Engineer: The target is a PAC domain-containing protein, with this sequence: MLENISLEETLVGYYTWNIGQNLIYLDAVAARLREFSAEKAACGIPVEDFIAQIESGSRARVAKAVYNSLTNGVFYDQEYRIQLKSGGFRWLRTTGRVLLDSDQLPIMAMGTVRDVSAGKILLM

The starting design is an 80-residue minibinder: PTPDQIEEAEILARMLARVQEALDENGRPERIEVMLIDGRQFVRITNSVGEVELLQDEGESAISFYARVRAAIKRLRDAQ

Backbone model:
Amino acid sequence: MLENISLEETLVGYYTWNIGQNLIYLDAVAARLREFSAEKAACGIPVEDFIAQIESGSRARVAKAVYNSLTNGVFYDQEYRIQLKSGGFRWLRTTGRVLLDSDQLPIMAMGTVRDVSAGKILLM
Amino acid sequence: PTPDQIEEAEILARMLARVQEALDENGRPERIEVMLIDGRQFVRITNSVGEVELLQDEGESAISFYARVRAAIKRLRDAQ
Repeated sequence: MLENISLEETLVGYYTWNIGQNLIYLDAVAARLREFSAEKAACGIPVEDFIAQIESGSRARVAKAVYNSLTNGVFYDQEYRIQLKSGGFRWLRTTGRVLLDSDQLPIMAMGTVRDVSAGKILLM
Repeated sequence: PTPDQIEEAEILARMLARVQEALDENGRPERIEVMLIDGRQFVRITNSVGEVELLQDEGESAISFYARVRAAIKRLRDAQ
């Protein structure tokens, strides 16, 4: 039996993080998913603003995963719920990997963000 | 300090220790000293041409302060 997964195209947002300046840049999809203006997405957003969106019960876990990726180069892959300014919430899955400089220190990270809320309601 | 503040300070210390290890392994002259001053992280970075001192701002996250430290190392290195 074919699964009853929605065949609706899932848009993938992309981000890059300049770690030395602590500025995250978002493409249009990522900006919409996280409710940042196109201007902020282009000018760069400090990572604290991303963590602040996360439901308070998950912030420590997500922050630890970010730190682990920065210190040990572990592939980042976290799901968490963010609170929307528009009301309600959205489940996001965010992935990323760290790029290193010539001294093997993190200088950039890049990855994806996806809305995974539909998967949560299909568990009925 | 709260348990969360203590944990963030420990994370920052591990991140900065990794930076020093990488600098040492690559023959870089920069030295990082970390201490707590009134519950806030203080960092001094030195090399042959100078030094930079940074105090974690009140309410500043470990990641944000780490980024400031990384930028300071680069500035000090570029001045060489």

Where does it sit?

Analyst: Every structure and effect described here comes from computational prediction, not measurement. The binder's first helix lies against target Lys64, Tyr67, Leu70 and Leu105. Its second helix sets Ile63 against a hydrophobic patch including target Val66 and Tyr67. Binder Arg28, Arg70 and Arg77 form salt bridges with a target loop carrying Asp101 and Asp103.

Engineer: The first step is Arg31 to Ile, in the binder's first strand, with no steady target contact. Does the binder hold on any differently?

Analyst: Yes, it is predicted to lose hold badly, and no reliable pose emerges. The contacts don't explain why. The starting design stays.

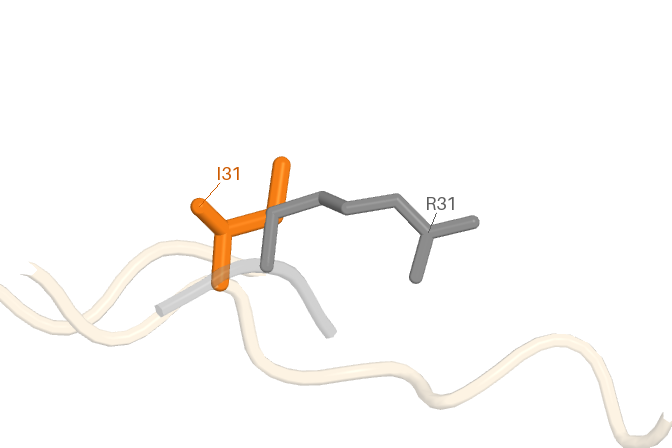
Arg31 to Ile is overlaid on the earlier pose, old side chain gray and new orange, with no target residue (blue in other close-ups) near enough to draw. Throughout, dashed lines are the polar contacts of just the one model drawn; the description keeps to bonds found in a majority of the models.

Engineer: Next come Arg28 to Lys, at the salt bridge to target Asp103, and Ala62 to Leu, which grazes target Tyr67 from the second helix. Do they damage the interface?

Analyst: Yes, predicted binding suffers greatly, and the pair is dropped. The pose becomes uncertain. Lysine's shorter reach or leucine's bulk could be responsible, but this step can't separate them.

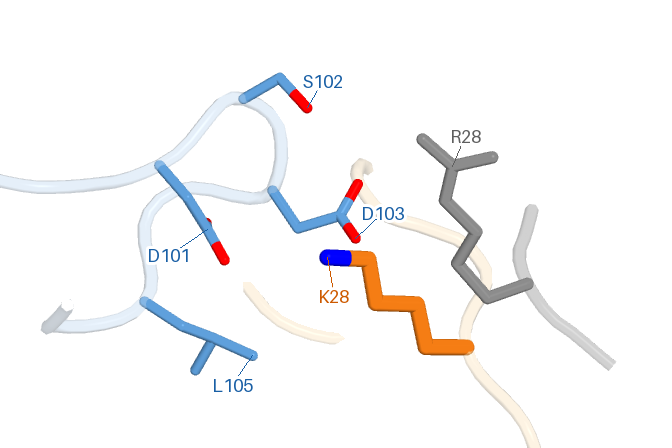
Arg28 to Lys is overlaid on the earlier pose beside target Asp101, Ser102, Asp103 and Leu105.

Engineer: Is Glu30 to Met, at a loop position without steady target contact, an improvement?

Analyst: Yes, a predicted improvement, and it is carried forward. Met30 makes no lasting contact either, but the pose shifts. Binder Glu8 gains packing and a backbone hydrogen bond with target Tyr67, and binder Ile11 reaches target Thr71. Binder Met15 leaves target Tyr67 and Leu70, and binder Ala22 leaves target Leu105. The benefit appears indirect.

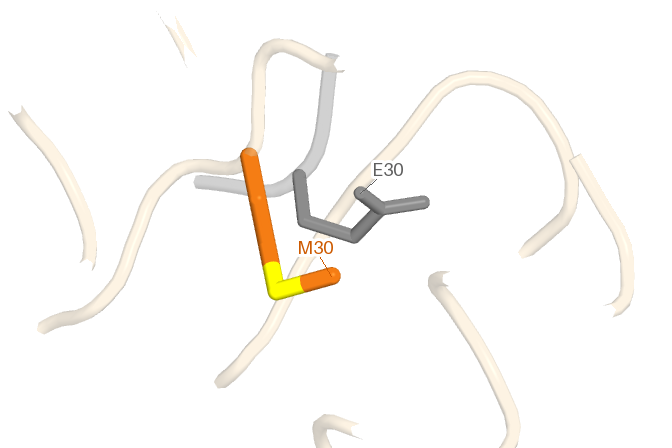
Glu30 to Met is shown with the old binder laid onto the new pose and no target residue close enough to draw.

Engineer: Met15, in the first helix, now rests on target Thr71. Does Met15 to Phe impair binding?

Analyst: No, it improves predicted binding and is kept. Phe15 touches both Thr71 and Pro106 of the target, so the larger ring plausibly fills the space between them. Binder Tyr66 also gains a hydrogen bond to the backbone of target Leu70, while binder Arg70 comes off target Leu105.

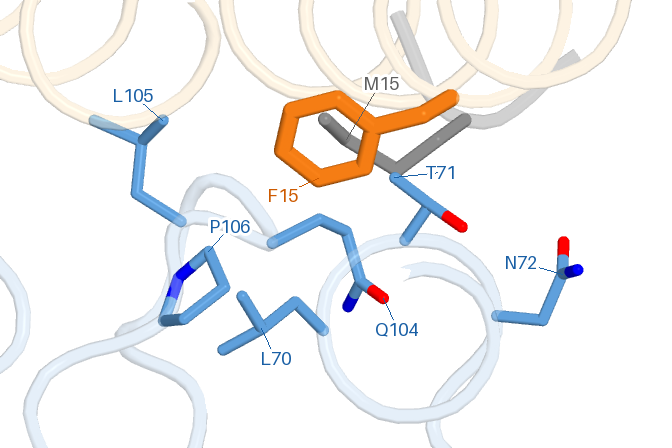
Met15 to Phe is shown among target residues including Leu70, Thr71 and Pro106.

Engineer: Now take Phe15 to Val at that spot, with Leu23 to Asn, where the first helix meets target Asp103. Is this a better binder than the best design so far?

Analyst: No, it is predicted to be much poorer and is discarded. Asn23 still meets target Asp103, but Val15 keeps only target Thr71, and binder Tyr66 loses its hydrogen bond. Valine may be too short to reach target Pro106, though either mutation could cause the drop.

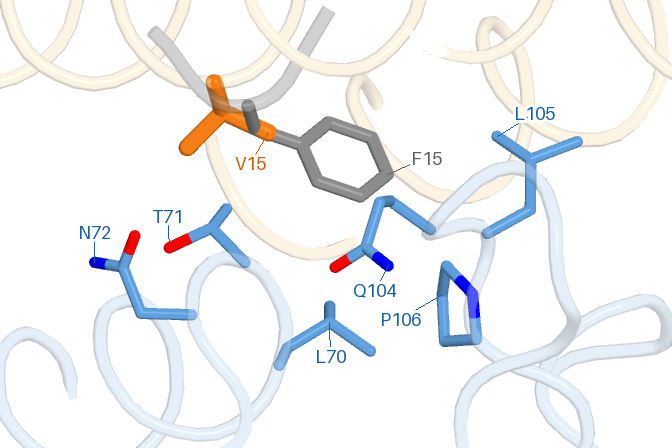
Phe15 to Val is shown with target residues including Thr71, Leu105 and Pro106.

Engineer: With just Leu23 to Ile, at that same contact with target Asp103, does the hold change?

Analyst: Yes, the modelled hold is far weaker, so leucine stays. Ile23 only brushes target Asp103, the pose shifts, and binder Ala22 loses target Gln104. Both side chains are hydrophobic and equal in size, which suggests that leucine's shape matters.

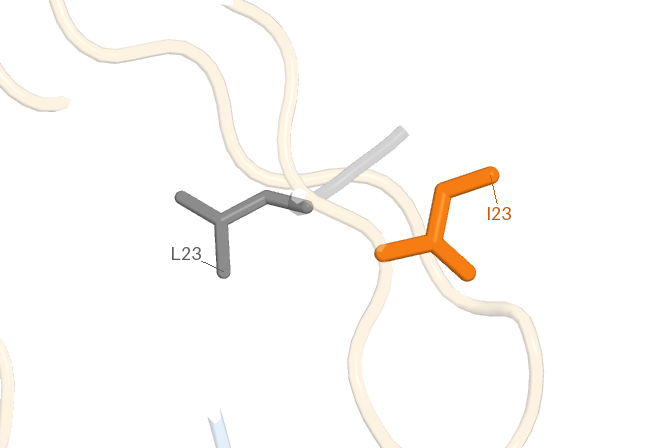
Leu23 to Ile is shown with the old binder laid onto the new pose and no target residue near enough to draw.

Engineer: Binder Ala22 lies against target Asp103 and Gln104, and binder Arg28 pairs with that aspartate. Do Ala22 to Val and Arg28 to Gln damage the interface?

Analyst: Yes, binding is expected to suffer severely, and neither is kept. Val22 retains its partners, but neutral Gln28 cannot form the salt bridge. Binder Arg18 and Asn26 also lose hydrogen bonds to the target backbone. The missing charge is a plausible cause, though it isn't isolated.

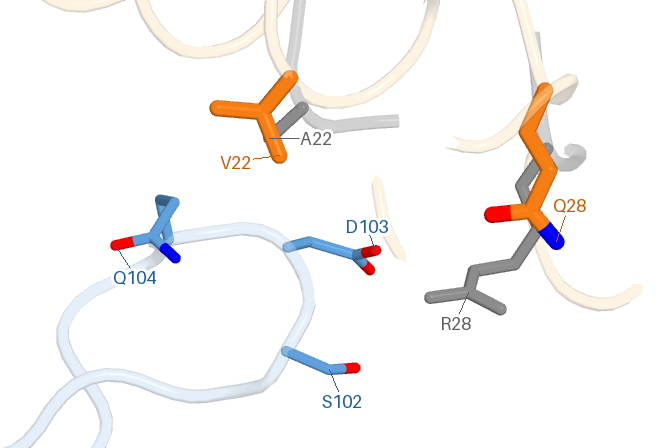
Ala22 to Val and Arg28 to Gln are shown with target Ser102, Asp103 and Gln104.

Engineer: Ala62 now sits against target Tyr67. Does Ala62 to Pro improve on the best design so far?

Analyst: No, they are predicted to be roughly equal, and alanine stays. Pro62 touches the same ring. Proline is probably tolerated because this is the start of a helix.

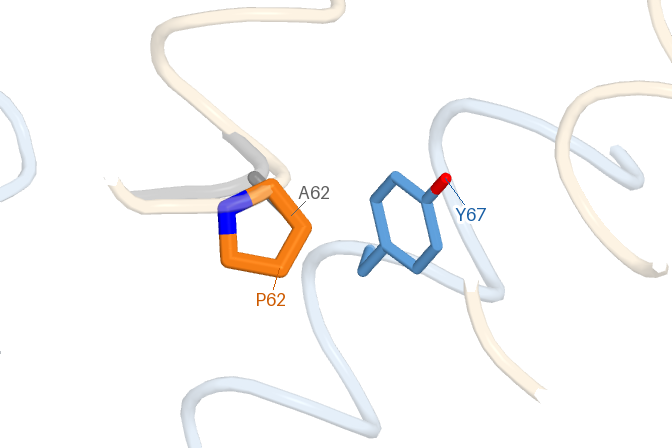
Ala62 to Pro is shown beside target Tyr67.

Engineer: Arg77, in the second helix, forms salt bridges with target Asp101 and Asp103. Does Arg77 to Asn impair binding?

Analyst: Yes, predicted binding is heavily impaired, with no dependable pose, so arginine remains. A short, neutral amide presumably can't replace a long, positive side chain serving two aspartates.

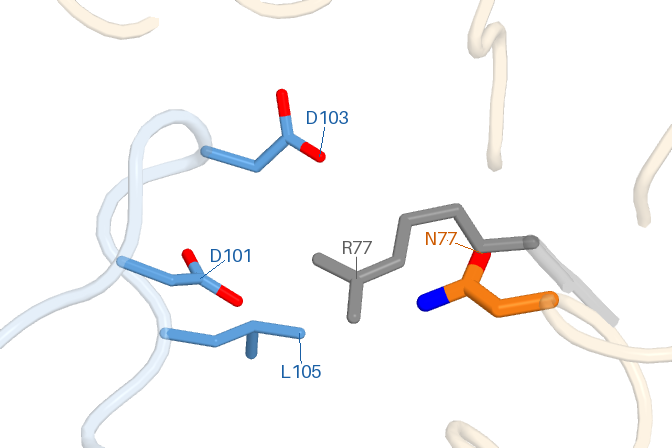
Arg77 to Asn is overlaid on the earlier pose near target Asp101, Asp103 and Leu105.

Engineer: Loop residue Ser61 skims target Glu48, next to binder Ala62 on target Tyr67. Do Ser61 to Phe and Ala62 to Thr make a better binder?

Analyst: No, a far poorer one in the prediction, and both are dropped. Phe61 leans on target Glu48, which also gains a hydrogen bond from binder Ser64, and Thr62 keeps target Tyr67. However, binder Tyr66 loses its bond to the target backbone. These contacts don't clearly explain so large a drop.

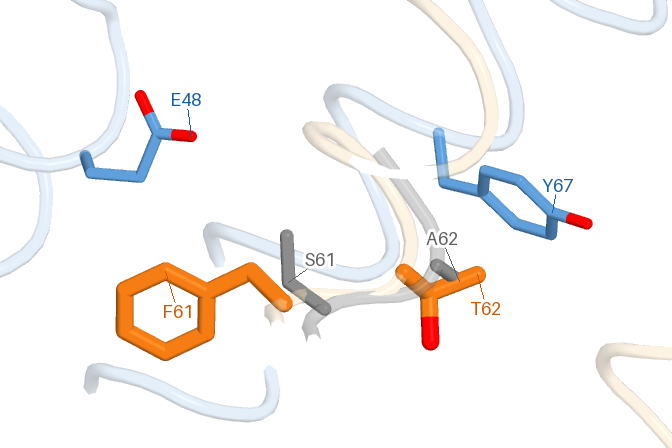
Ser61 to Phe and Ala62 to Thr are shown with target Glu48 and Tyr67.

Engineer: Next are Glu21 to Arg and Tyr66 to Phe. Glu21, in the first helix, has no steady target partner. Tyr66, in the second, touches target Leu70, Thr71 and Pro106 and bonds to that leucine's backbone. Does the binder hold on differently?

Analyst: Yes, it is predicted to hold on better, and both mutations carry forward. Phe66 keeps those neighbours without the hydrogen bond, suggesting the ring matters more than the hydroxyl. Arg21 makes no steady contact, though its charge might suit the acidic target loop. Neither can take the credit alone.

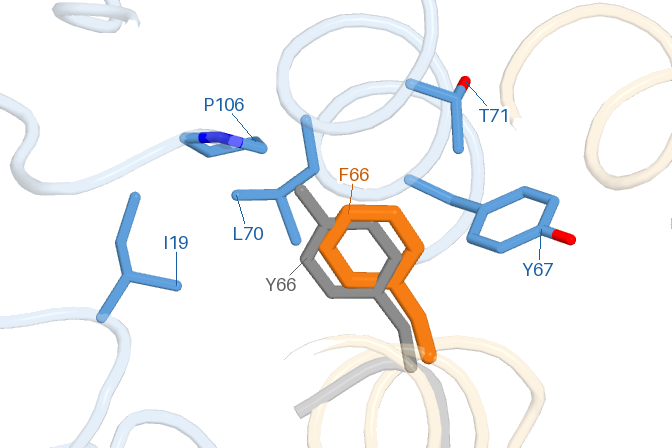
Tyr66 to Phe is shown with target Ile19, Tyr67, Leu70, Thr71 and Pro106.

Engineer: On this new background, Ala62 still meets target Tyr67. Does Ala62 to Pro damage the interface?

Analyst: No, predicted binding holds about level. Proline again keeps the contact and seems to add nothing, so it isn't adopted.

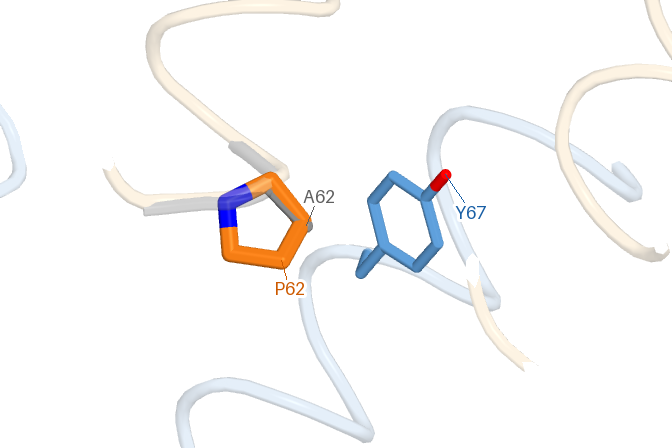
Ala62 to Pro is shown next to target Tyr67.

Engineer: Binder Ala67, in the second helix, has no consistent target contact. Is Ala67 to Leu an improvement?

Analyst: Yes, a computed improvement, and it becomes the best design so far. Leu67 reaches target Asn22, so the longer side chain likely extends the packed surface.

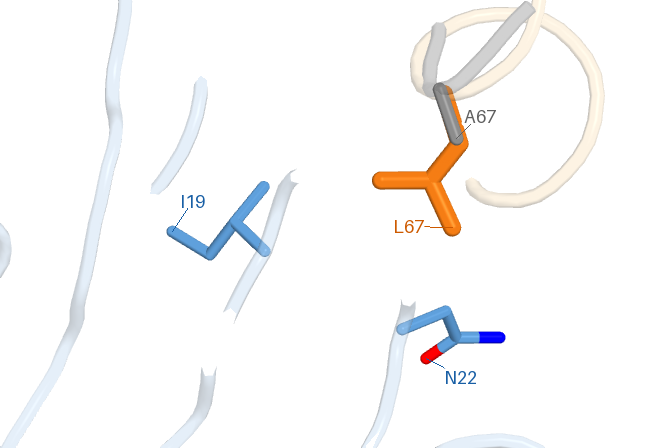
Ala67 to Leu is shown with target Ile19 and Asn22.

Engineer: Binder Leu23 touches target Asp103, and binder Ile63 nestles against target Ala63, Val66 and Tyr67. Do Leu23 to Asn and Ile63 to Asp impair binding?

Analyst: Yes, modelled binding is severely impaired, no pose is convincing, and the pair is rejected. Burying a charge in that hydrophobic patch is probably costly, but Asn23 also appears in an earlier large loss and may contribute.

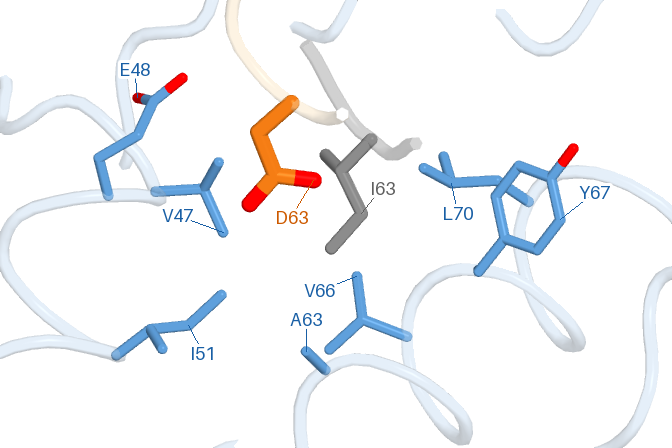
Ile63 to Asp is overlaid on the earlier pose among target residues including Val47, Ala63, Val66 and Tyr67.

Engineer: Asn26, in the first helix, hydrogen-bonds to target Asp103 and the backbone of target Ser102. Does Asn26 to Tyr give a better binder?

Analyst: No, they're predicted to be on par, so asparagine stays. Tyr26 trades those bonds for packing against target Ser102. Binder Arg18 gains a hydrogen bond to target Asn72, and binder Arg70 settles against target Pro106, which may compensate.

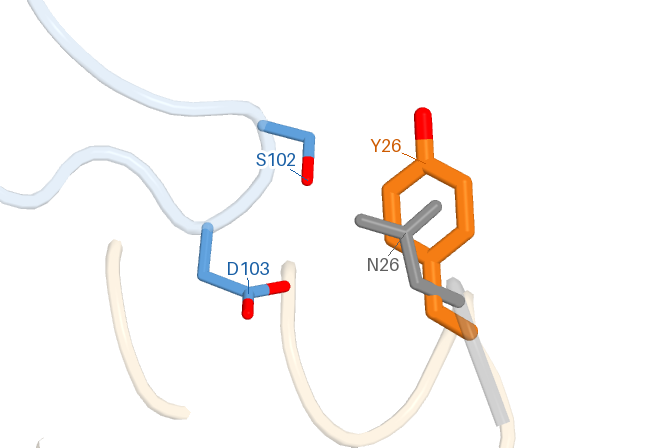
Asn26 to Tyr is shown with target Ser102 and Asp103.

Engineer: Leu12 in the first helix and Gln41 in the second strand both just graze target Tyr67. With Leu12 to Phe and Gln41 to Asn, is the hold any different?

Analyst: Not really; the predicted hold is much the same, and neither is kept. Phe12 still only grazes the ring, and Asn41 has no steady contact. Both positions seem peripheral.

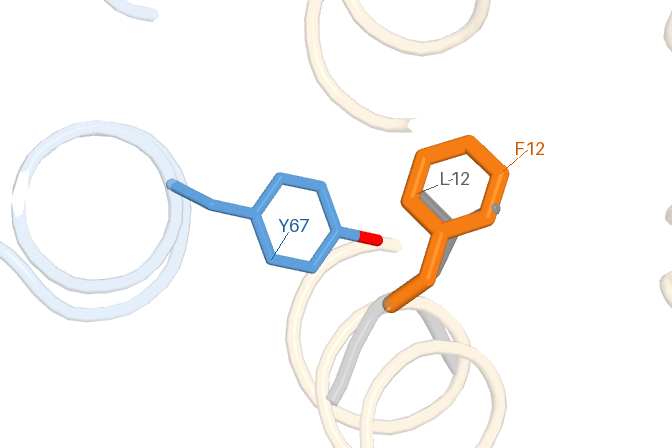
Leu12 to Phe is shown near target Tyr67.

Engineer: Phe66 covers target Leu70, Thr71 and Pro106. Does Phe66 to Asn damage the interface?

Analyst: Yes, binding is expected to suffer, so phenylalanine remains. Asn66 reaches only target Leu70, although binder Arg70 picks up packing on target Pro106. A small polar group probably covers this largely nonpolar surface less well than either aromatic ring.

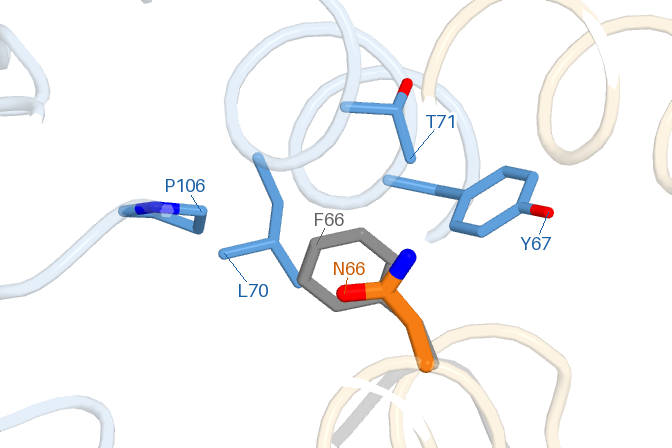
Phe66 to Asn is shown with target Tyr67, Leu70, Thr71 and Pro106.

Engineer: Is Ala22 to Leu, at the contact with target Asp103 and Gln104, an improvement?

Analyst: No, the prediction is roughly equal, and alanine stays. Leu22 keeps the same partners, so there seems to be room. That points toward Gln28 in the earlier paired loss, although valine suits a helix less well than leucine does.

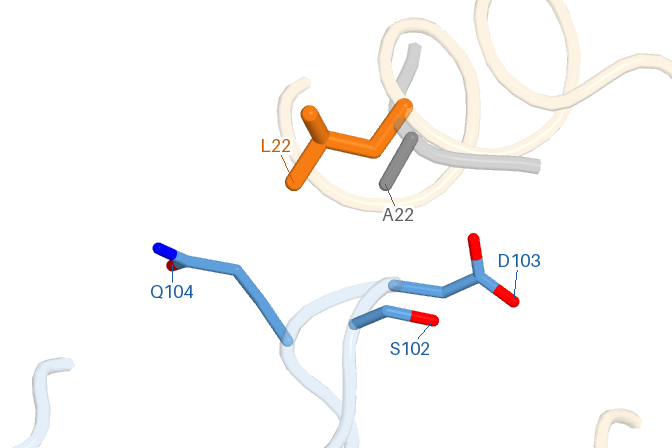
Ala22 to Leu is shown with target Ser102, Asp103 and Gln104.

Engineer: Ile11, in the first helix, rests on target Tyr67 and Thr71. Does Ile11 to Val impair binding?

Analyst: No, predicted binding is left about intact. Val11 touches both residues, so the extra carbon appears dispensable. With no gain, isoleucine stays.

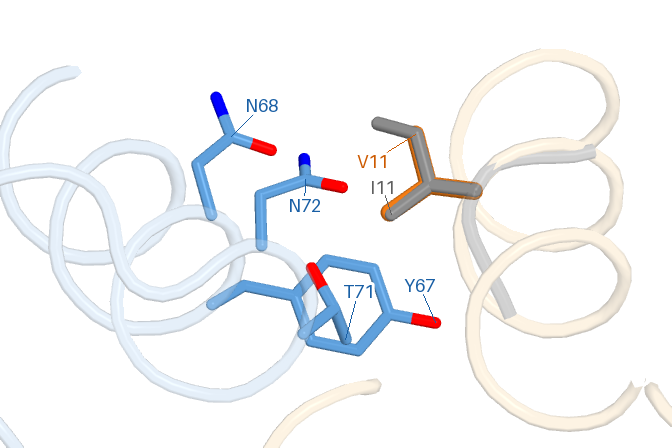
Ile11 to Val is shown with target Tyr67, Asn68, Thr71 and Asn72.

Engineer: Which design is best overall?

Analyst: The one combining Met15 to Phe, Glu21 to Arg, Glu30 to Met, Tyr66 to Phe and Ala67 to Leu. It is predicted to be far better than the start, with a confidently modelled interface. Its sequence is: PTPDQIEEAEILARFLARVQRALDENGRPMRIEVMLIDGRQFVRITNSVGEVELLQDEGESAISFFLRVRAAIKRLRDAQ

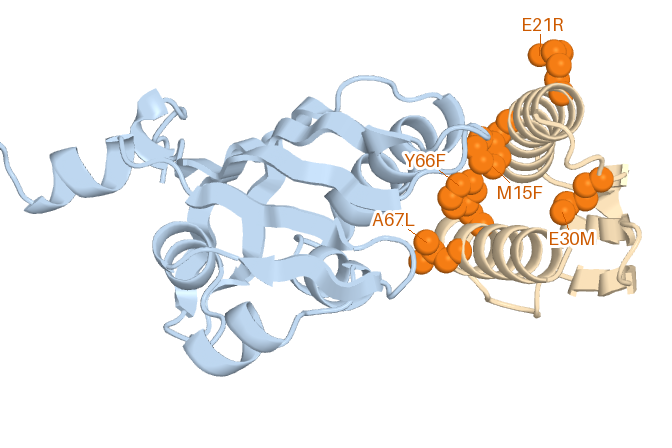
The final complex is shown with the target pale blue, the binder pale orange and side chains that differ from the start as orange spheres.

Engineer: What does this target want from a binder?

Analyst: The predictions favor nonpolar cover over the target's helix and neighbouring Pro106. That means aromatic rings at binder positions 15 and 66 against target Thr71 and Pro106, with hydrophobic residues at binder positions 11 and 63 against target Tyr67. Binder Leu67 extends the interface to target Asn22, and binder Met30 seems to help indirectly.

At the acidic target loop, they favor binder Arg77 pairing with target Asp101 and Asp103, binder Leu23 beside the latter, and probably binder Arg28. Binder positions 11, 12, 22, 26 and 62 each tolerate a substitution without benefit.

They disfavor neutralizing binder Arg77, reshaping Leu23, making position 66 small and polar, or putting isoleucine in place of Arg31, even though it has no steady target contact. On the weaker evidence of paired mutations, they also argue against shrinking Phe15, replacing Arg28, charging position 63, or enlarging positions 61 and 62 together.